Student: An arginine stands out at this site, on a loop just past one of the target's helices. The target is a dipeptidase from Kribbella albertanoniae, possibly a single domain of it, and the binder is an 88-residue minibinder.

Target: MPEIVSISDPVITQLPVVECWEPLIDLRTLAVLRLDERRADAEGAYAYLRRSVADRLIVAQTLLPRGLRLLIVEGYRPQDCRRICFDEYCDAVAPHVAGAAIDLTLATISGQELPLGSFGVDPVDVSEEVSRNRNILSAALGAVNLVSGPTEWWHWSFGDRHWAFTSNAAAAFYGPIPTLADGLKLH

Starting binder: MPENMLETIDEDIEYAPDAEEDPERFKFEAKIALAKMILFIEDFLESEEAQELKEEIREHLDNDDVKEQADFLKYAREKIEELLKEEQ

Predicted structure:
Amino acid sequence: MPEIVSISDPVITQLPVVECWEPLIDLRTLAVLRLDERRADAEGAYAYLRRSVADRLIVAQTLLPRGLRLLIVEGYRPQDCRRICFDEYCDAVAPHVAGAAIDLTLATISGQELPLGSFGVDPVDVSEEVSRNRNILSAALGAVNLVSGPTEWWHWSFGDRHWAFTSNAAAAFYGPIPTLADGLKLH
Amino acid sequence: MPENMLETIDEDIEYAPDAEEDPERFKFEAKIALAKMILFIEDFLESEEAQELKEEIREHLDNDDVKEQADFLKYAREKIEELLKEEQ
């Protein structure tokens, strides 16, 4: 059986990054993707993603059954690691720090969230309805080459280290972005 | 707002690379613009003619003929404008 590998495992965290410098964009300005505010931060970082990741979500949304939309909960999340440069410091990899990972679910066009389960919880048994909805999400996102782990139905990424490991790529092309301001200046 | 969405579609079309100079990037950018048109139709148009256009756009998402795709982008965008006026 394949072994589940944490995003904190050295086989992932030690993968090289050949940063492509694609900027973060504000999903709220696109008017095509729907965001939920449950994890909104004061700076609005939750609403940002690398451009090509956002583009892939747009395509994935057209692959969903009629009447369904992606509902994005959290995109970019900075990790303030500036203070760690002088000490040995565990450099815990924040899963969304590259602006290339998203937590998301499904909703109807009218805005009603579908049952896929609770974020951060991976129960042993789920109903047939929950399982079906998770399969709908994964089929659409898989068709645009996003990846997730087997125990994290909500978390998907493209181009970061986890994606590179899962896809057997030699390197990631999205690395950590320290702050939202840094992400907006990439080019 | 429907105007914001149309502006992002128009930006994709205007700033897409030349189809002959970079056909792979053109095909990707065209696919994004067409995907946004599908979503626009689903959100803001209801007529049977709009739904037929949506399905026609879906059939063109992966069209490899870049000249045909460039013509189709223009056609689909103009048709959306016509339908929007008729339904508003």

Tutor: That is target R66. Every structure and outcome here is a computer prediction, with no binding measurements behind it. Mutations are in the binder, and each variant is compared with the baseline, the best design so far.

Student: Do I32→K, K36→R and R58→Y compromise recognition of the target?

Tutor: Yes, predicted recognition is compromised. In the baseline, helix 2's I32 and K36 rest against target D55 and I58, while helix 3's R58 hydrogen-bonds to the backbone of target T62. The variant has no reliable placement, so the cause is unclear.

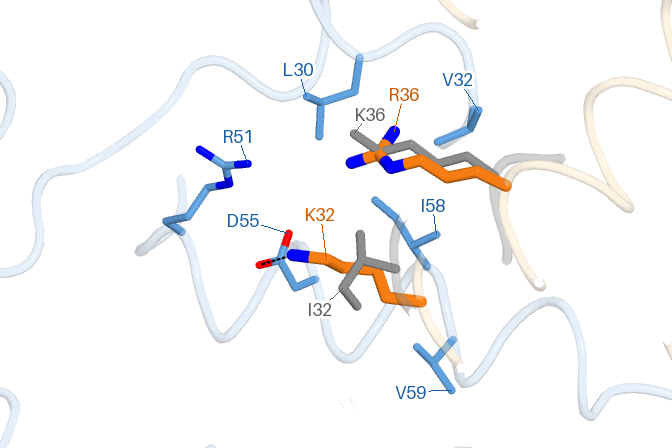
I32→K and K36→R near target D55 and I58, with old side chains gray, new ones orange and target residues blue. Only one of the repeated predictions is pictured each time, with dashes for its possible hydrogen bonds; the discussion ignores those that don't recur across predictions.

Student: Do T8→N, K36→N and I38→D improve affinity?

Tutor: No, predicted affinity drops sharply, and no convincing complex forms. Helix 1's T8 only grazes target L30, but helix 2's I38 lies against target T62, where burying a charge could be costly.

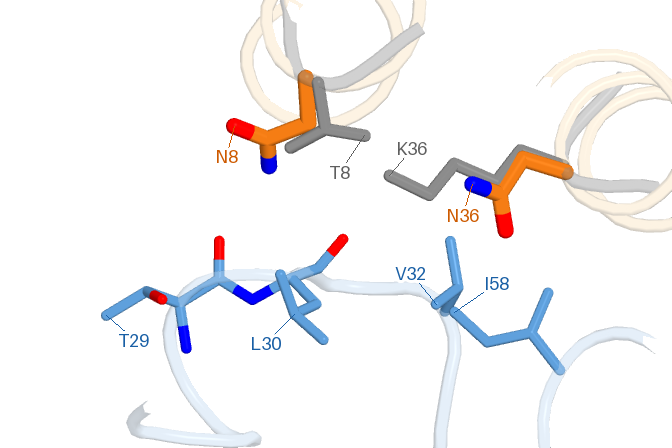
K36→N and T8→N overlaid on the baseline pose, near target L30, V32 and I58.

Student: Tell me if K31→W, I32→S and A35→N compromise binding.

Tutor: Yes, modelled binding suffers badly, leaving the pose uncertain. Baseline K31 and A35 both meet target V59. Bulkier or more polar side chains may fit poorly along this face of helix 2.

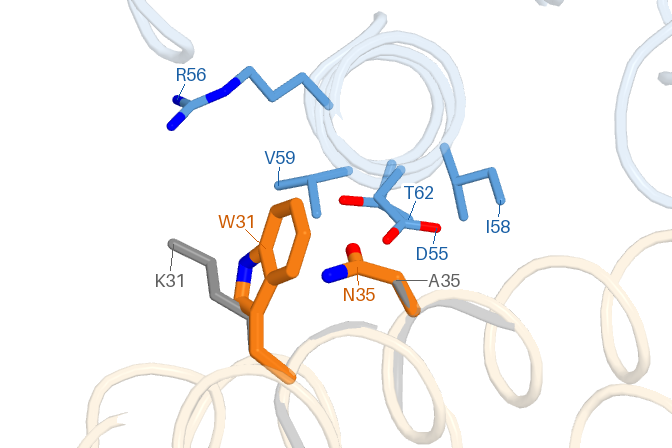
K31→W and A35→N overlaid on the baseline pose, near target I58, V59 and T62.

Student: Would L39→H, Q51→E and K54→R help or hurt the interaction?

Tutor: Help, by prediction. On helix 2, L39 simply leans on target T62; histidine keeps that contact, adds target Q61 and hydrogen-bonds to target I58's backbone. On helix 3, E51 turns a glancing contact with target R66 into a salt bridge, and R54 lies against that arginine despite their shared charge. Binder E42 also gains a bridge to it. Credit can't be divided, and all three enter the baseline.

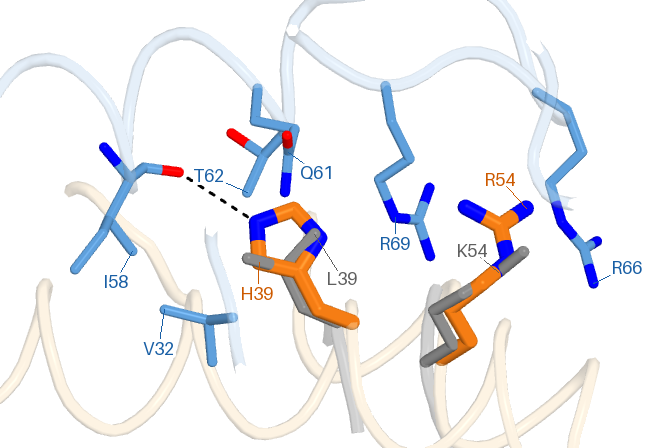
L39→H and K54→R with target I58, Q61, T62 and R66.

Student: Is it true that A35→V, D43→E and L61→D would leave binding unaffected?

Tutor: No, predicted binding falls steeply, with no trustworthy pose. Baseline A35 nestles against target I58 and V59, where valine may be too large. But D43, which bridges to target R34 and R69, and L61, which brushes target T62, change too.

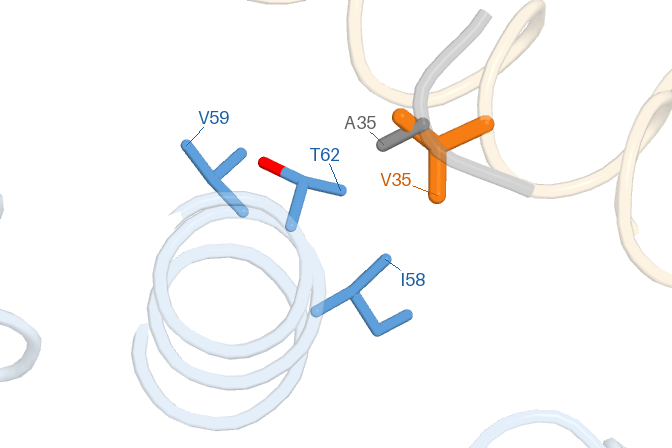
A35→V beside target I58, V59 and T62.

Student: Quick sanity check on E42→R and R58→V: gain, loss, or wash?

Tutor: A large predicted loss, without a dependable pose. Helix 2's E42 pairs with target R66 and R69, which would probably repel an arginine. Valine also lacks the side-chain donor R58 offers to target T62's backbone.

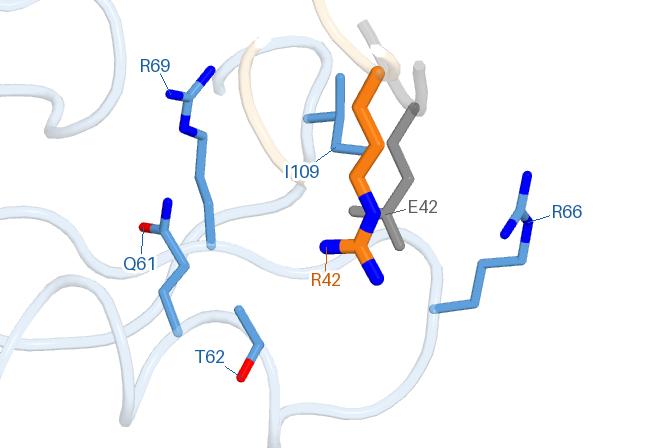
E42→R near target T62, R66 and R69.

Student: Do T8→D, K36→Q and R54→L compromise recognition?

Tutor: No, predicted recognition is about the same, and the baseline stands. D8 trades contact with target L30 for a hydrogen bond to target A31's backbone. Q36 keeps target V32 but loses target I58, L54 hardly reaches target R66, and binder E42's bridge to that arginine goes. Gains and losses may cancel.

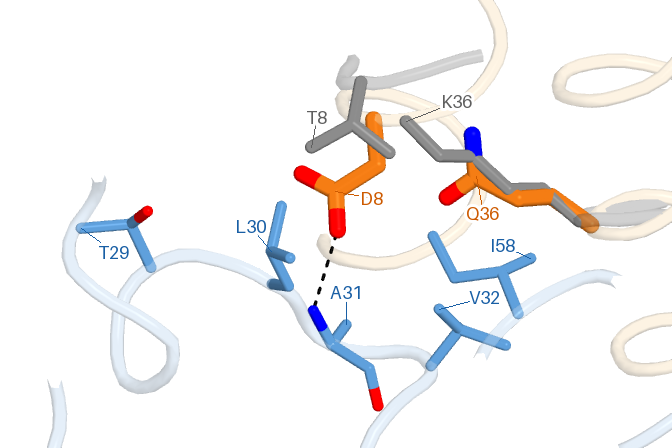
T8→D and K36→Q with target L30, A31, V32 and I58.

Student: Do E29→I, K36→M and E51→R improve affinity?

Tutor: No, computed affinity drops. Helix 2's position 29 has little contact to lose, and M36 keeps only target I58. Reversing the charge at 51 removes its bridge to target R66, and binder E42 and R54 lose their hold there too, a plausible cause.

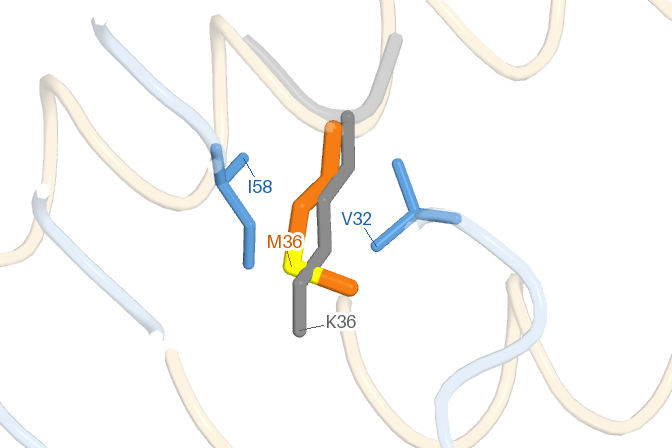
K36→M beside target V32 and I58.

Student: Tell me if N4→Q and Y15→R compromise binding.

Tutor: They don't; they are predicted to strengthen it. Both sit on helix 1. N4 just skims target A31, whereas the longer glutamine settles against it and hydrogen-bonds to target T29's backbone. Y15 has no lasting contact, and R15 approaches the like-charged target R51, so Q4 seems the likelier contributor. Both join the baseline.

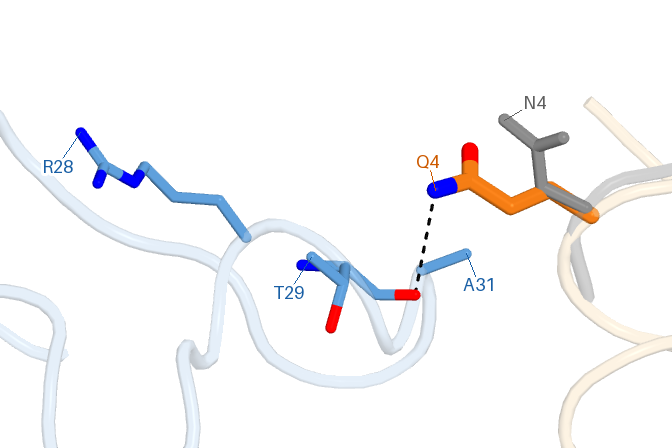
N4→Q near target R28, T29 and A31.

Student: Would Q4→N, I38→S and R58→Y help or hurt?

Tutor: Hurt, and badly, the prediction says. N4 gives up both of glutamine's contacts, S38 scarcely reaches target T62, and Y58 loses the hydrogen bond to that residue's backbone. Binder E42 picks up target G67 and I109, apparently too little compensation.

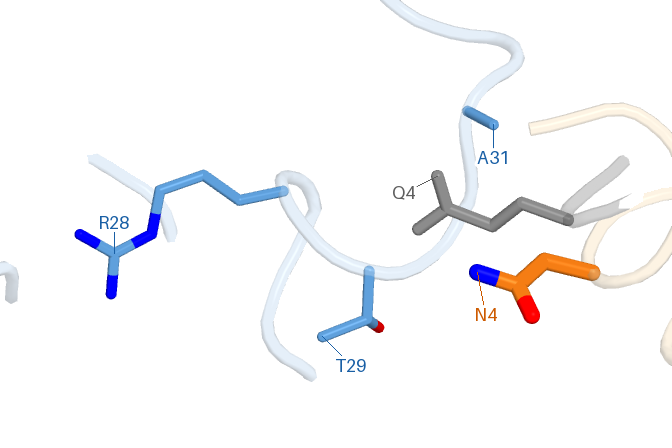
Q4→N near target R28, T29 and A31.

Student: Is it true that E29→S and I32→M would leave binding unaffected?

Tutor: No, modelled binding drops a long way. Position 29 has no stable contact either way, and methionine extends position 32's reach from target D55 to target I58 and V59. Binder E42 loses its bridge to target R66, perhaps because the longer side chain shifts the helix. Touching more isn't necessarily fitting better.

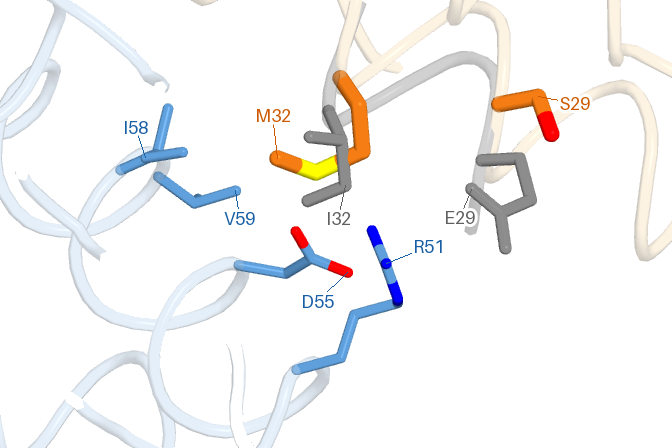
I32→M and E29→S with target R51, D55, I58 and V59.

Student: Gain, loss, or wash for K31→R, I38→L and E51→V?

Tutor: A heavy predicted loss. R31 still meets target V59, but L38 leaves target T62, V51 cannot bridge to target R66, and binder Q4 loses its contacts. New bridges, from binder K36 to target D55 and binder E55 to target R66, don't rescue it.

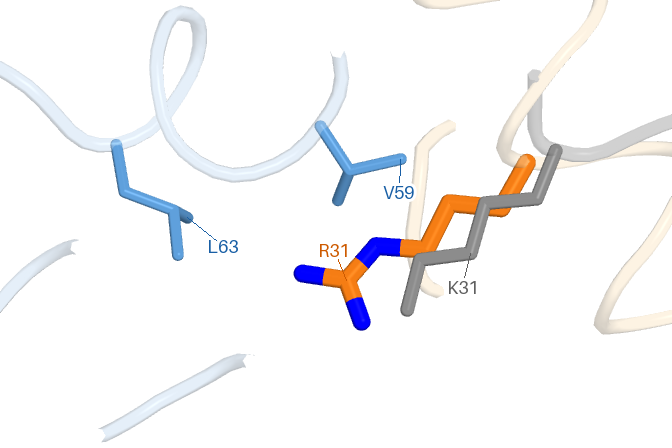
K31→R beside target V59 and L63.

Student: Do I32→T, E42→W and L61→R compromise recognition?

Tutor: Yes, severely in the prediction, which finds no credible pose. Tryptophan removes the charge pairing with target R66 and R69 and adds bulk, though the other two mutations may share the blame.

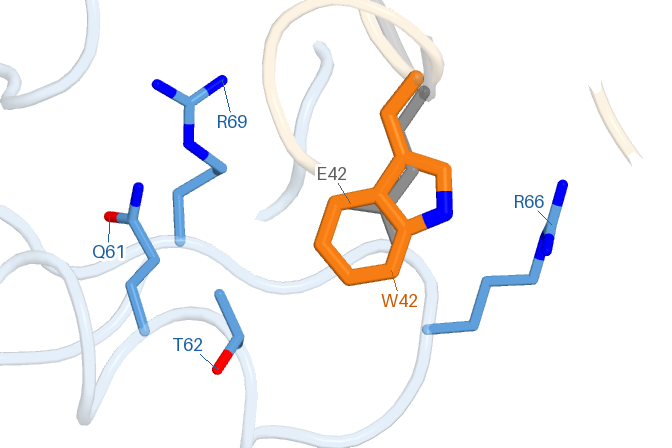
E42→W near target T62, R66 and R69.

Student: Do K36→G, E51→K and R54→L improve affinity?

Tutor: No, expected affinity drops. Glycine loses target V32, nearly loses target I58 and may loosen helix 2. K51, L54 and binder E42 all let go of target R66, although binder E55 bridges to it instead. Again, a design with a positive charge at 51 fares worse.

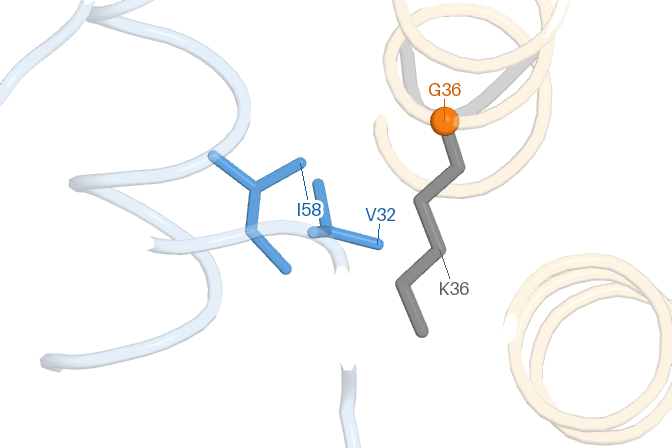
K36→G beside target V32 and I58.

Student: Tell me if E11→D, I32→V and E42→D compromise binding.

Tutor: They don't; predicted binding strengthens. Helix 1's position 11 has no persistent contact before or after. V32 still rests on target D55, and D42 keeps the bridge to target R66 while giving up target R69. Binder F28 gains target R56. Shorter side chains may let helix 2 seat better, but the contacts don't settle it. All three are carried forward.

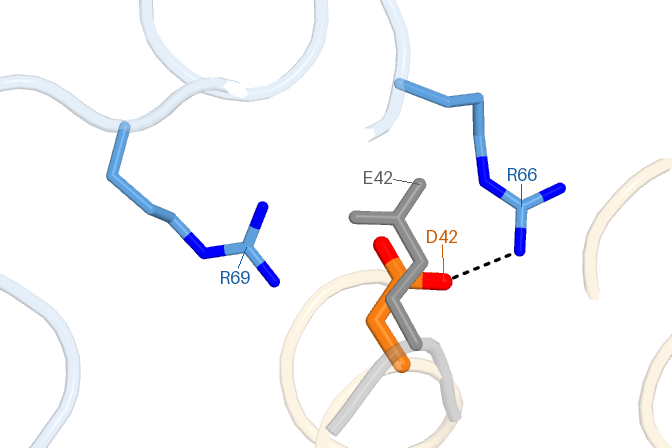
E42→D with target R66 and R69.

Student: Would P17→L, K27→L and D64→T help or hurt?

Tutor: Neither, really, as modelled, so the baseline stays. Positions 17 and 64 are in loops and 27 is on helix 2; none holds a contact with the target before or after.

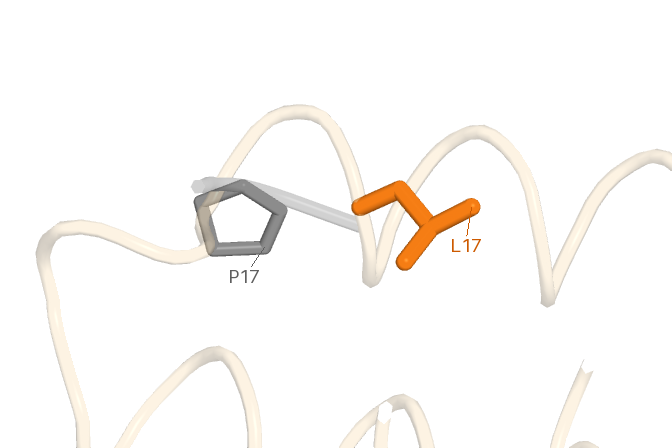
P17→L with the old binder overlaid on the new pose and no target residue close enough to draw.

Student: Is it true that R15→Q and D43→E would leave binding unaffected?

Tutor: Yes, essentially unaffected in the prediction. Q15 withdraws from target R51, shedding both contact and repulsion. E43 keeps the bridge to target R69, adds one to target R34 and touches target I109, yet there is no net gain, so neither is kept.

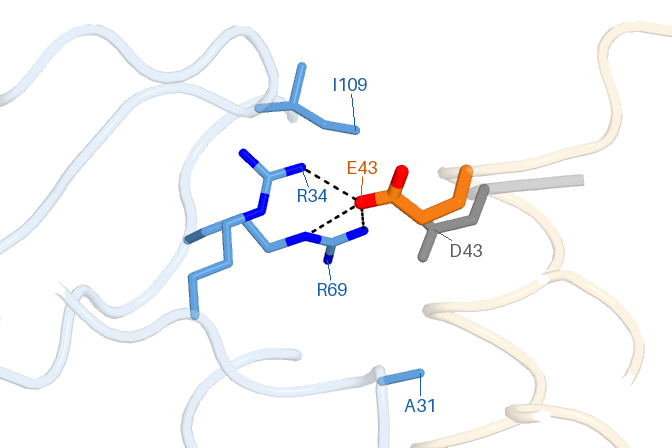
D43→E with target R34, R69 and I109.

Student: Which design comes out best?

Tutor: The baseline carrying N4→Q, E11→D, Y15→R, I32→V, L39→H, E42→D, Q51→E and K54→R. It is predicted to bind far better than the start, with a confidently modelled interface.

Final binder: MPEQMLETIDDDIERAPDAEEDPERFKFEAKVALAKMIHFIDDFLESEEAEELREEIREHLDNDDVKEQADFLKYAREKIEELLKEEQ

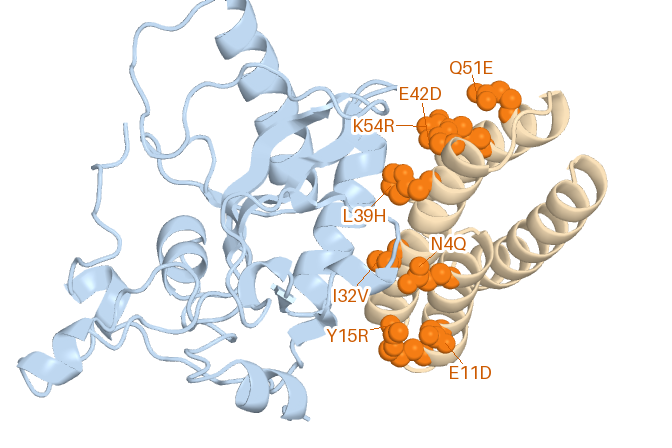
The final complex, with the target pale blue, the binder pale orange and side chains that differ from the start as orange spheres.

Student: What does this target want from a binder?

Tutor: The predictions favor acids at binder positions 42 and 51 for target R66, and either acid at 43 for target R69. Along the target's helix, they favor compact side chains at 32 and 35, nonpolar contact from F28, I38 and the stems of K31 and K36, and backbone hydrogen bonds from H39 and R58. On helix 1, Q4 reaches target T29's backbone while M5 covers target A31 and V32.

They disfavor losing the acids at 42 or 51, lengthening 32, and replacing A35, I38 or R58. Those mutations always come with others, so each preference is an inference.